Biochemist: The target is a DUF1488 domain-containing protein from Paracoccus: MTTTTADRNFIEISTCPGKAFFFVSLVADLGVDGEMYRQMVCTGRSYEEAIMRAEKAARAAGVAVVDRVV

The starting antibody Fv is: VH: EVQLVESGGGLVQPGGSLRLSCVASGLISDTYIMSWVRQAPGKGLEWVSAIRLRSGRTYYSDSVKGRFTISRDSSMNTLYLQMDSLRVEDTAVYFCARSDGYRSGDYVIYNMYFEYWGQGTLVTVSS VL: QSVVTQPPSVSAAPGQKVTISCSGGSFKEFLFTASWYQQLPGTAPKLLIYDNIFRPSGIPDRFSGSKSGTSATLDITGLQTGDEADYYCGTFDISLSAVVFGGGTKLTVL

Co-folded model of the target and the binder:
């Protein structure tokens, strides 16, 4: 079964100890099985803001949200 | 500490060949992208080529495609750039650079920026 | 022509602030994420800023980055003579499967 590379893309929410931000990143397929890239799309100053921004980006891109915070 | 040390630069005539090496120290992982970035005298940075260490897939700028070949040794601590059919416009300092990645399940996820750079090796293509 | 553009030069006196821009006007906002590199005279580039805003360990906080739309900015405050260098922005371009660099900005400290 062949899965299209776009089906594996997602928006990731994450954080880093000691930082005042939550990160919202695109994780997207490089067109090769098992290889993806990550780039930060935006941040949130609170978890609620990050969730809201992540859901907006995910809807625009037609992908799921993966939450690494919880 | 991560170090990248390039070697193999020198003077070569147009149409000639040269092979560059980059030796990496520190933790070696198959989740890295290794790249060559060059800088002609007085000019800016130009990405040349990359290899994704896990898959072995290679990528080249249009300016070098078909003439340059990037590779690595089996231990992945040495990166090579074979340069054939050299032209005067290939004259530059050639830097080795590393982009990190990490495993997430069956995937490697790459950061698309250059965290570590070597000091460069000069290639001069001149009659 | 570079798909990302930077001013060719900027200058300011010691202690002042400079701002260096990087425009990726052909990128969608969602896909434009900048990294910044300092190249001191005669040396290799060094990463200053990644993911638009973050500093690697060892980079002082007088260097900061930001992004608005398809324009990224590097700010250097408390300017020192040792900051005199070329500064490059870079961004990943999926259509090329490569990082593309701006043309560089020469910072002169007067």
């Amino acid at each position: 079964m062949t899965t299209t590379t776009a089906d594996r893309n997602f928006i990731e929410i994450s954080t880093c100890p000691g930082k005042a931000f939550f990160f919202v990143s695109l994780v997207a397929d490089l067109g090769v099985d098992g290889e993806m890239y990550r780039q930060m799309v935006c941040t949130g100053r609170s978890y609620e803001e990050a969730i809201m921004r992540a859901e907006k980006a995910a809807r625009a891109a037609g992908v799921a949200v993966v939450d690494r915070v919880v | 500490e991560v170090q990248l040390v390039e070697s193999g630069g020198g003077l070569v005539q147009p149409g000639g060949s040269l092979r560059l090496s980059c030796v990496a120290s520190g933790l070696i992982s198959d989740t890295y992208i290794m790249s060559w970035v060059r800088q002609a005298p007085g000019k800016g940075l130009e990405w040349v080529s990359a290899i994704r260490l896990r898959s072995g897939r290679t990528y080249y700028s249009d300016s070098v495609k078909g003439r340059f070949t990037i590779s690595r040794d089996s231990s992945m601590n040495t990166l090579y750039l074979q340069m054939d059919s050299l032209r005067v416009e290939d004259t530059a300092v050639y830097f080795c650079a590393r982009s990190d990645g990490y495993r997430s399940g069956d995937y490697v996820i790459y950061n698309m920026y250059f965290e570590y750079w070597g000091q460069g090796t000069l290639v001069t293509v001149s009659s | 022509q570079s798909v990302v553009t930077q001013p060719p030069s900027v200058s300011a006196a010691p202690g002042q602030k400079v701002t260096i821009s990087c425009s990726g006007g052909s990128f969608k906002e969602f896909l434009f994420t900048a990294s910044w590199y300092q190249q001191l005279p005669g040396t290799a580039p060094k990463l200053l800023i990644y993911d638009n805003i973050f500093r690697p360990s060892g980079i002082p906080d007088r260097f900061s980055g930001s992004k608005s739309g398809t324009s990224a900015t590097l700010d250097i405050t408390g300017l020192q003579t040792g900051d005199e260098a070329d500064y490059y922005c870079g961004t990943f371009d999926i259509s090329l499967s490569a990082v593309v660099f701006g043309g560089g900005t020469k910072l002169t400290v007067l």

Structural biologist: All the structures and binding outcomes here are computer predictions, not measurements.

Biochemist: The first trial is heavy R52S, numbering sequentially along each chain. This CDR-H2 arginine lies against target Leu30 and forms a salt bridge with target Glu35. How does serine fare?

Structural biologist: The calculation favors it, so it becomes the parent for further mutations. Ser52 hydrogen-bonds to target Glu35, while heavy Arg54 now reaches target Gly34, Glu35 and the Asp33 backbone. The smaller residue may make room for that neighbor, outweighing lost contacts with target Arg8 and Leu30.

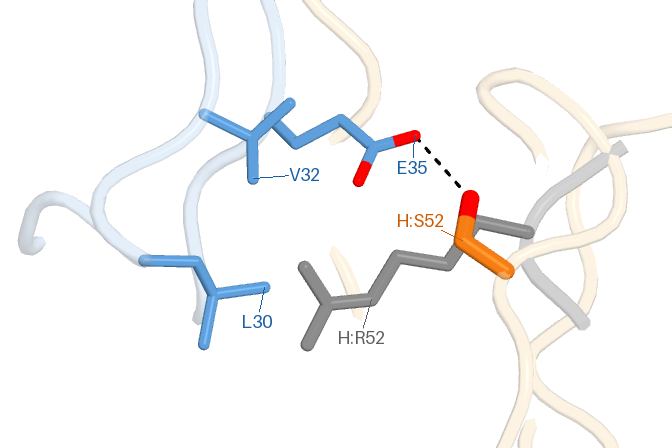
Heavy R52S is shown with the old side chain in gray, the new one in orange, and target Leu30, Val32 and Glu35 in blue. Only one of the repeated predictions is pictured each time, with dashes for its possible hydrogen bonds; the text follows the consensus of the predictions, so the two can differ.

Biochemist: What about heavy I33V, in CDR-H1, where isoleucine only grazes target Leu30?

Structural biologist: That is disfavored, and Ile33 stays. Valine has no consistent contact with the target. So little contact is lost that the isoleucine may matter more for supporting nearby loops.

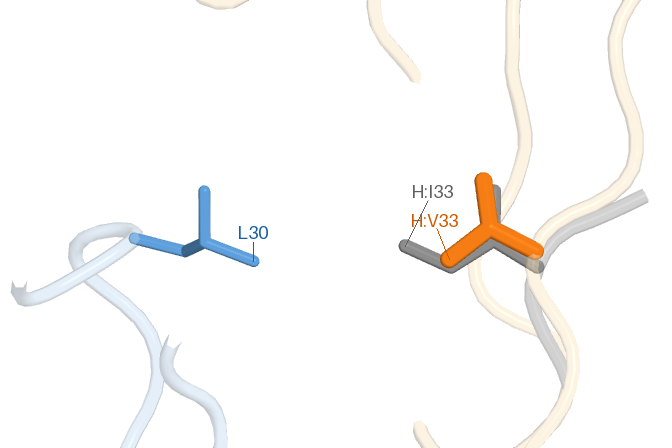
Heavy I33V is shown beside target Leu30.

Biochemist: Heavy Y102F removes the hydroxyl from a CDR-H3 ring resting on target Arg38. What happens?

Structural biologist: The prediction is about level, so the parent is unchanged. Phenylalanine still meets target Arg38, suggesting that the ring is enough here.

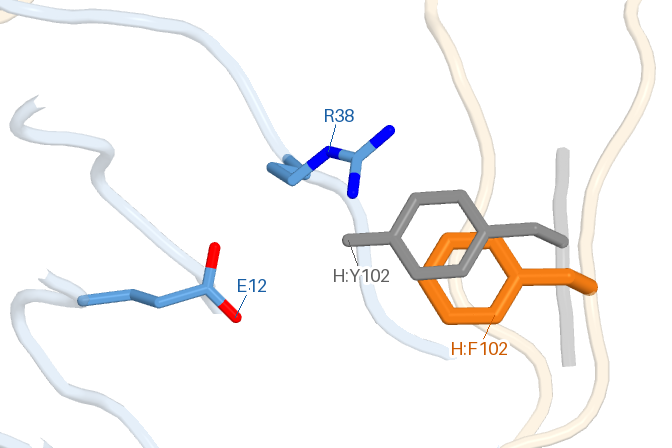
Heavy Y102F appears with target Glu12 and Arg38.

Biochemist: And heavy S55I? This CDR-H2 serine hydrogen-bonds to target Glu35 through both backbone and side chain.

Structural biologist: The calculation disfavors it. Isoleucine touches target Val32 and Glu35, but the hydrogen bonds disappear, and heavy Arg54 loses its packing against that glutamate. A nonpolar group probably cannot replace a donor beside the carboxylate, so serine stays.

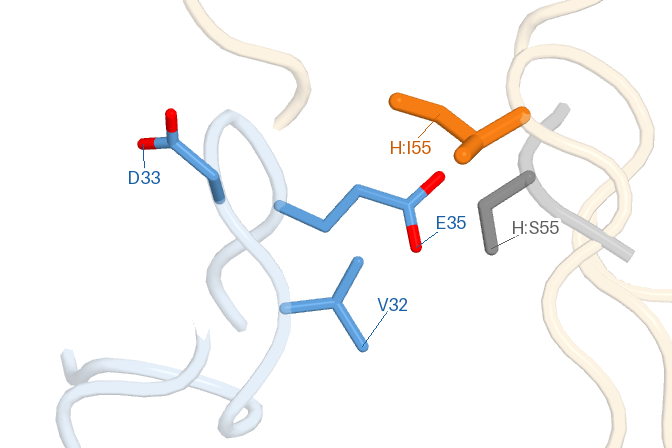
Heavy S55I is drawn with target Val32, Asp33 and Glu35.

Biochemist: Light F30L changes a CDR-L1 phenylalanine that sits against target Val41, Ala60 and Ala61, with a backbone hydrogen bond to target Gln39. How does it compare?

Structural biologist: It comes out much the same and is not kept. Leucine retains only the target Val41 contact, so the others may add little.

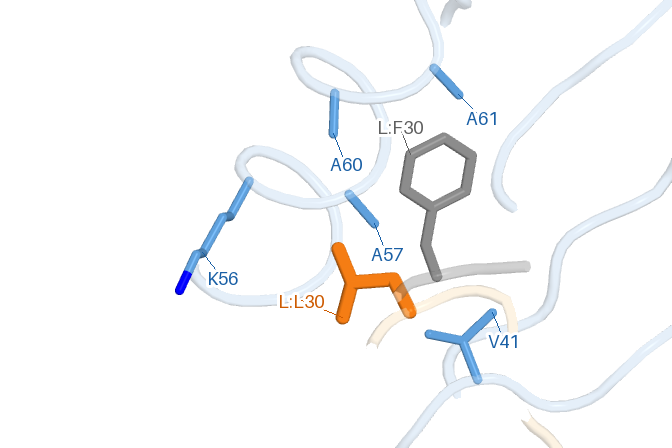
Light F30L is shown near target Val41, Ala57, Ala60 and Ala61.

Biochemist: In CDR-H3, heavy Y107R replaces a tyrosine lying against target Gly34 and Met36. What is the result?

Structural biologist: Arginine is favored and joins heavy R52S in the parent. It touches the same target residues, so the contacts do not explain the gain. Its charge or flexibility might contribute.

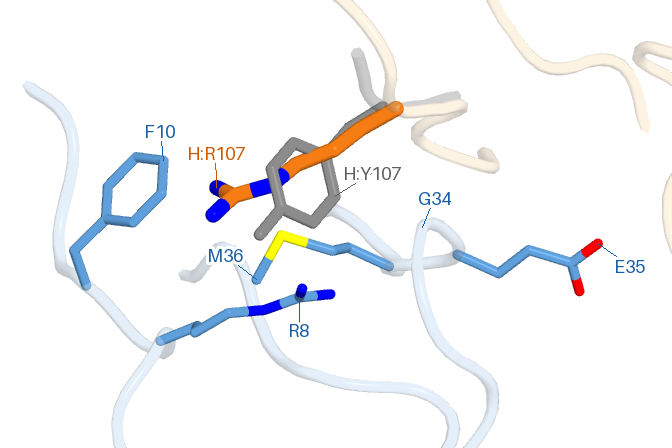
Heavy Y107R appears with target Arg8, Phe10, Gly34, Glu35 and Met36.

Biochemist: The next trial is heavy R107Y + light F92I. The arginine contacts target Gly34 and Met36, and the CDR-L3 phenylalanine meets target Tyr37.

Structural biologist: The pair is disfavored and dropped. Heavy Tyr107 keeps those contacts, and light Ile92 touches target Tyr37 and Gln39, but packing is lost elsewhere at target Arg38 and Met40. Undoing a favored mutation probably costs something, though the isoleucine's share cannot be separated.

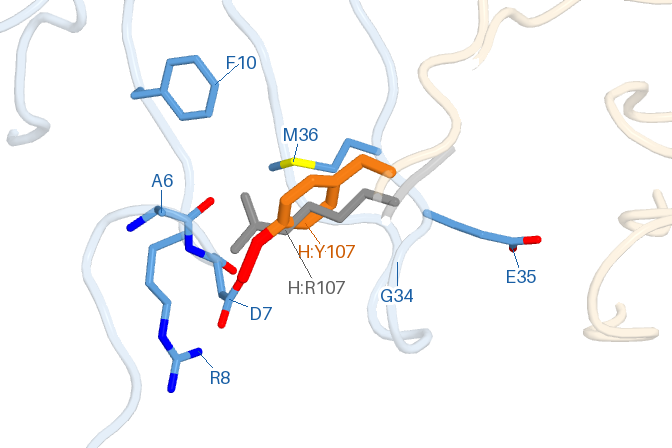
Heavy R107Y is drawn with nearby target residues, including Gly34, Glu35 and Met36.

Biochemist: How about heavy R57N + light F30L? The CDR-H2 arginine rests on target Val32, and the phenylalanine now touches target Val41 and Ala60.

Structural biologist: The calculation disfavors this combination, and the parent stands. Heavy Asn57 still meets target Val32, while light Leu30 meets target Val41 and Ala57. Light F30L was neutral alone, which casts suspicion on heavy R57N, but that was in an earlier parent.

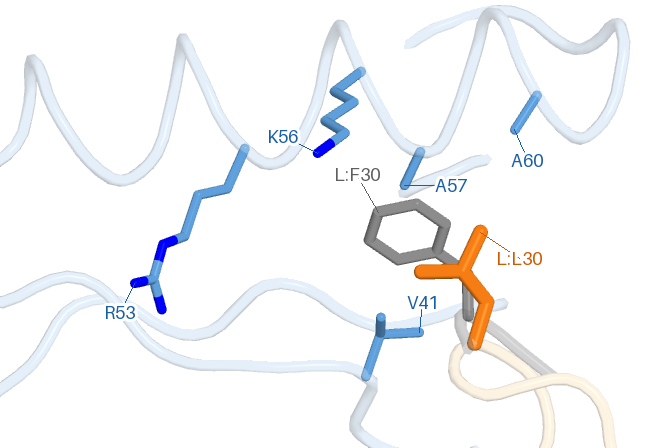
Light F30L is shown among target Val41, Arg53, Lys56, Ala57 and Ala60.

Biochemist: Light F32S replaces a CDR-L1 ring that just brushes target Gln39. What follows?

Structural biologist: It is disfavored, so Phe32 remains. Serine only skims target Gln39 and Val41. Meanwhile, light Phe30 loses target Val41 and Ala60, and light Thr33 loses its hydrogen bond to target Gln39. The ring may hold its loop in shape.

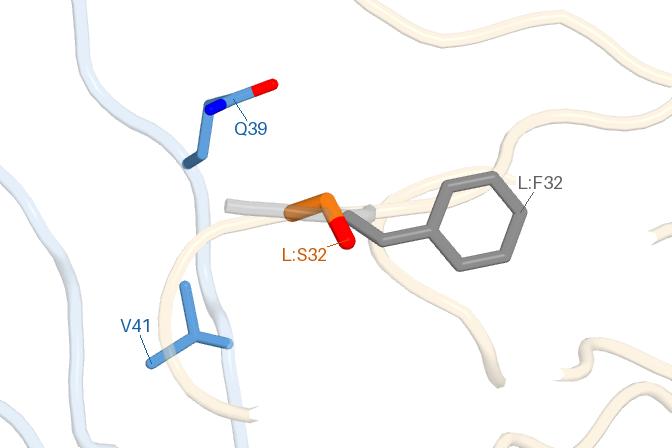
Light F32S appears beside target Gln39 and Val41.

Biochemist: Next door is light T33V. The threonine lies against target Gln39 and Met40, hydrogen-bonding to the former and to the backbone of the latter.

Structural biologist: Valine is disfavored and set aside. It touches target Gln39 and Val41 but makes neither hydrogen bond, and light Lys67 loses its bond to the target Val41 backbone. Since valine and threonine are similar in size, the missing hydroxyl is the likely cause.

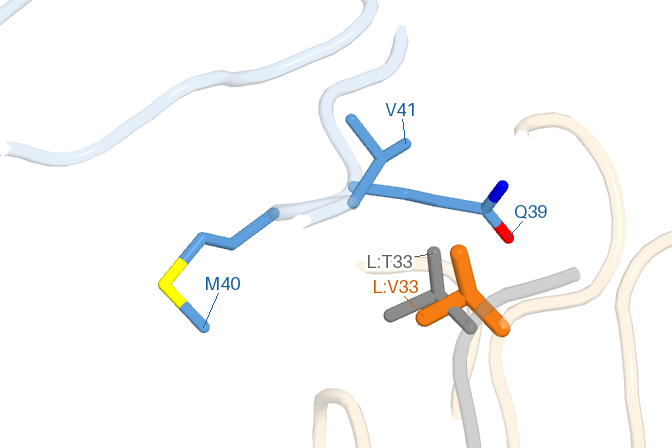
Light T33V is drawn with target Gln39, Met40 and Val41.

Biochemist: Then what of light L31D + T33S? Leu31, also in CDR-L1, makes a backbone hydrogen bond to target Gln39, and Thr33 has the contacts just described.

Structural biologist: The calculation favors the pair, and both enter the parent. Light Asp31 preserves the backbone bond. Light Ser33 still touches target Gln39, without hydrogen-bonding to it, and keeps the bond to the target Met40 backbone. That fits a need for the hydroxyl, but no new contact explains the gain, and neither mutation can be credited alone.

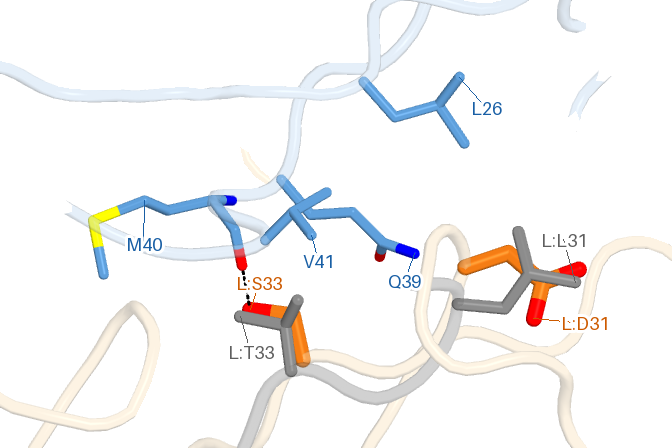
Light L31D + T33S is shown with target Leu26, Gln39, Met40 and Val41.

Biochemist: Light S33G removes that side chain from beside target Gln39 and Met40. How does glycine do?

Structural biologist: It is strongly disfavored, and serine stays. The complex can no longer be placed reliably, so its contacts are unknown. Losing the hydroxyl and loosening the backbone together could explain a larger penalty than valine's.

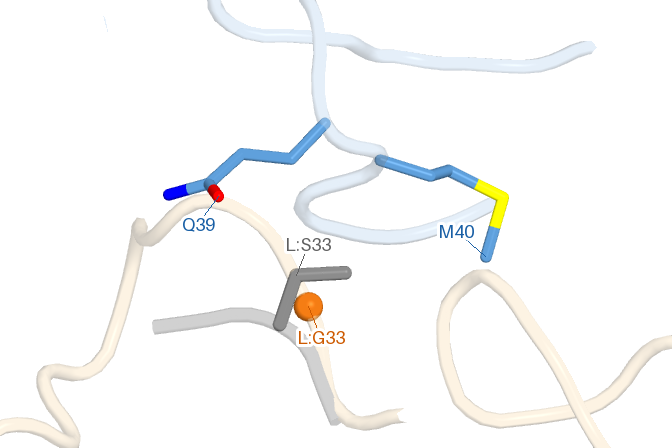
Light S33G is overlaid on the parent's pose, beside target Gln39 and Met40.

Biochemist: Light D31N neutralizes the aspartate whose backbone bonds to target Gln39. What is predicted?

Structural biologist: Asparagine is disfavored, so Asp31 is retained. The backbone bond survives, and heavy Arg57 gains one to target Gly31, but light Phe30 leaves target Ala60 and Ala61, and heavy Ile109 leaves target Met36. The negative charge may help position the loop, although it has no evident salt-bridge partner on the target.

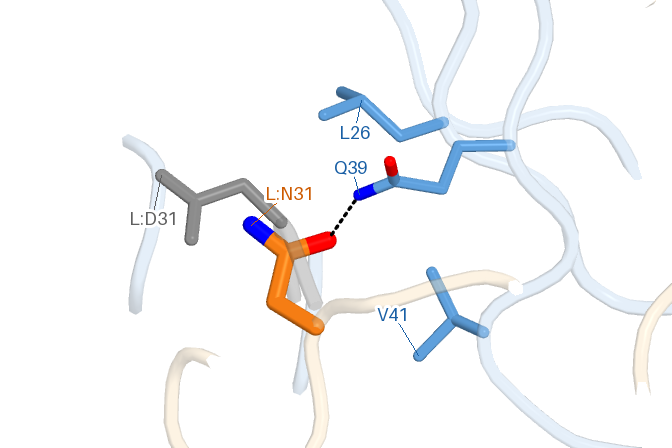
Light D31N appears with target Leu26, Gln39 and Val41.

Biochemist: Light D51N makes the same exchange in CDR-L2, where aspartate touches target Met40 and hydrogen-bonds to its backbone. And there?

Structural biologist: The calculation is essentially indifferent, and the parent is kept. Asparagine makes both contacts, although light Phe54 loses target Met40. Hydrogen bonding seems to matter more than charge here.

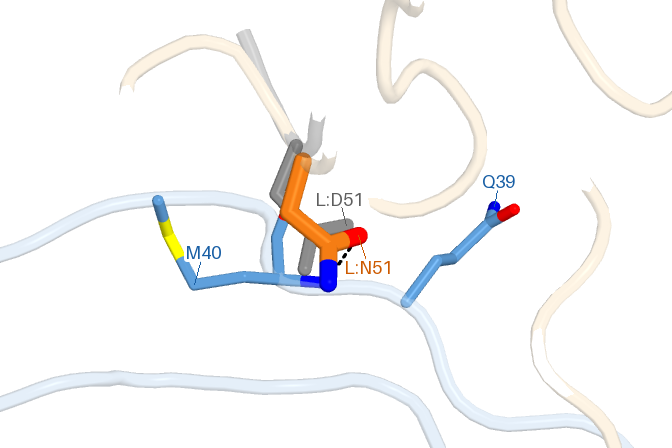
Light D51N is drawn beside target Gln39 and Met40.

Biochemist: What about light N52F? This CDR-L2 asparagine also hydrogen-bonds to the target Met40 backbone.

Structural biologist: It is neither favored nor disfavored, and Asn52 stays. Phenylalanine gives up the bond but lies across target Met40, Val41 and Cys42. Light Ile53 loses target Met40, while light Phe30 gains target Ala57. The added packing may roughly offset the losses.

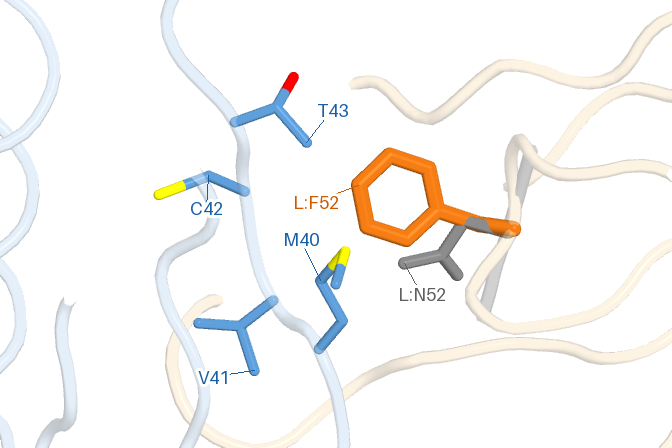
Light N52F is shown along target Met40, Val41, Cys42 and Thr43.

Biochemist: Which design is best overall?

Structural biologist: The one carrying heavy R52S + Y107R and light L31D + T33S. The calculation strongly favors it over the start and predicts its interface with confidence. Its sequence is: VH: EVQLVESGGGLVQPGGSLRLSCVASGLISDTYIMSWVRQAPGKGLEWVSAISLRSGRTYYSDSVKGRFTISRDSSMNTLYLQMDSLRVEDTAVYFCARSDGYRSGDRVIYNMYFEYWGQGTLVTVSS VL: QSVVTQPPSVSAAPGQKVTISCSGGSFKEFDFSASWYQQLPGTAPKLLIYDNIFRPSGIPDRFSGSKSGTSATLDITGLQTGDEADYYCGTFDISLSAVVFGGGTKLTVL

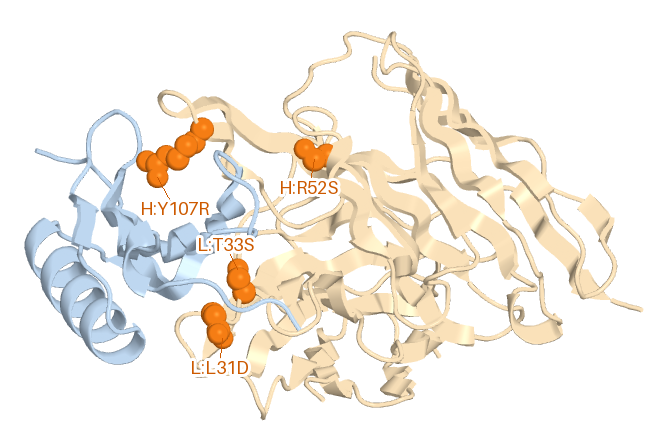
The whole final complex is shown with the target in pale blue, the binder in pale orange and the mutated side chains as orange spheres.

Biochemist: So what does this target want from a binder?

Structural biologist: The predictions favor a CDR-H3 that pairs with the target's strand, using the backbones of heavy Val108 and Tyr110 to bond to target Gly34, Met36 and Arg38. Around it, hydrophobic heavy Ile109 and Met112 and light Phe92 and Ile94 cover target Tyr37, though none of these is varied alone.

At target Glu35, they favor small hydrogen-bond donors at heavy 52 and 55, with heavy Arg54 supplying a salt bridge. At the target Met40 backbone, they favor a small hydroxyl side chain at light 33. They also prefer arginine to tyrosine at heavy 107, and aspartate to asparagine at light 31, for less clear reasons. Heavy 102 and light 30, 51 and 52 tolerate the single mutations tried.

The predictions argue against replacing the hydroxyl residues at heavy 55 or light 33 with nonpolar ones, and especially against glycine at light 33. They also disfavor trimming heavy Ile33 or light Phe32, which hardly reach the target but may brace the residues that do.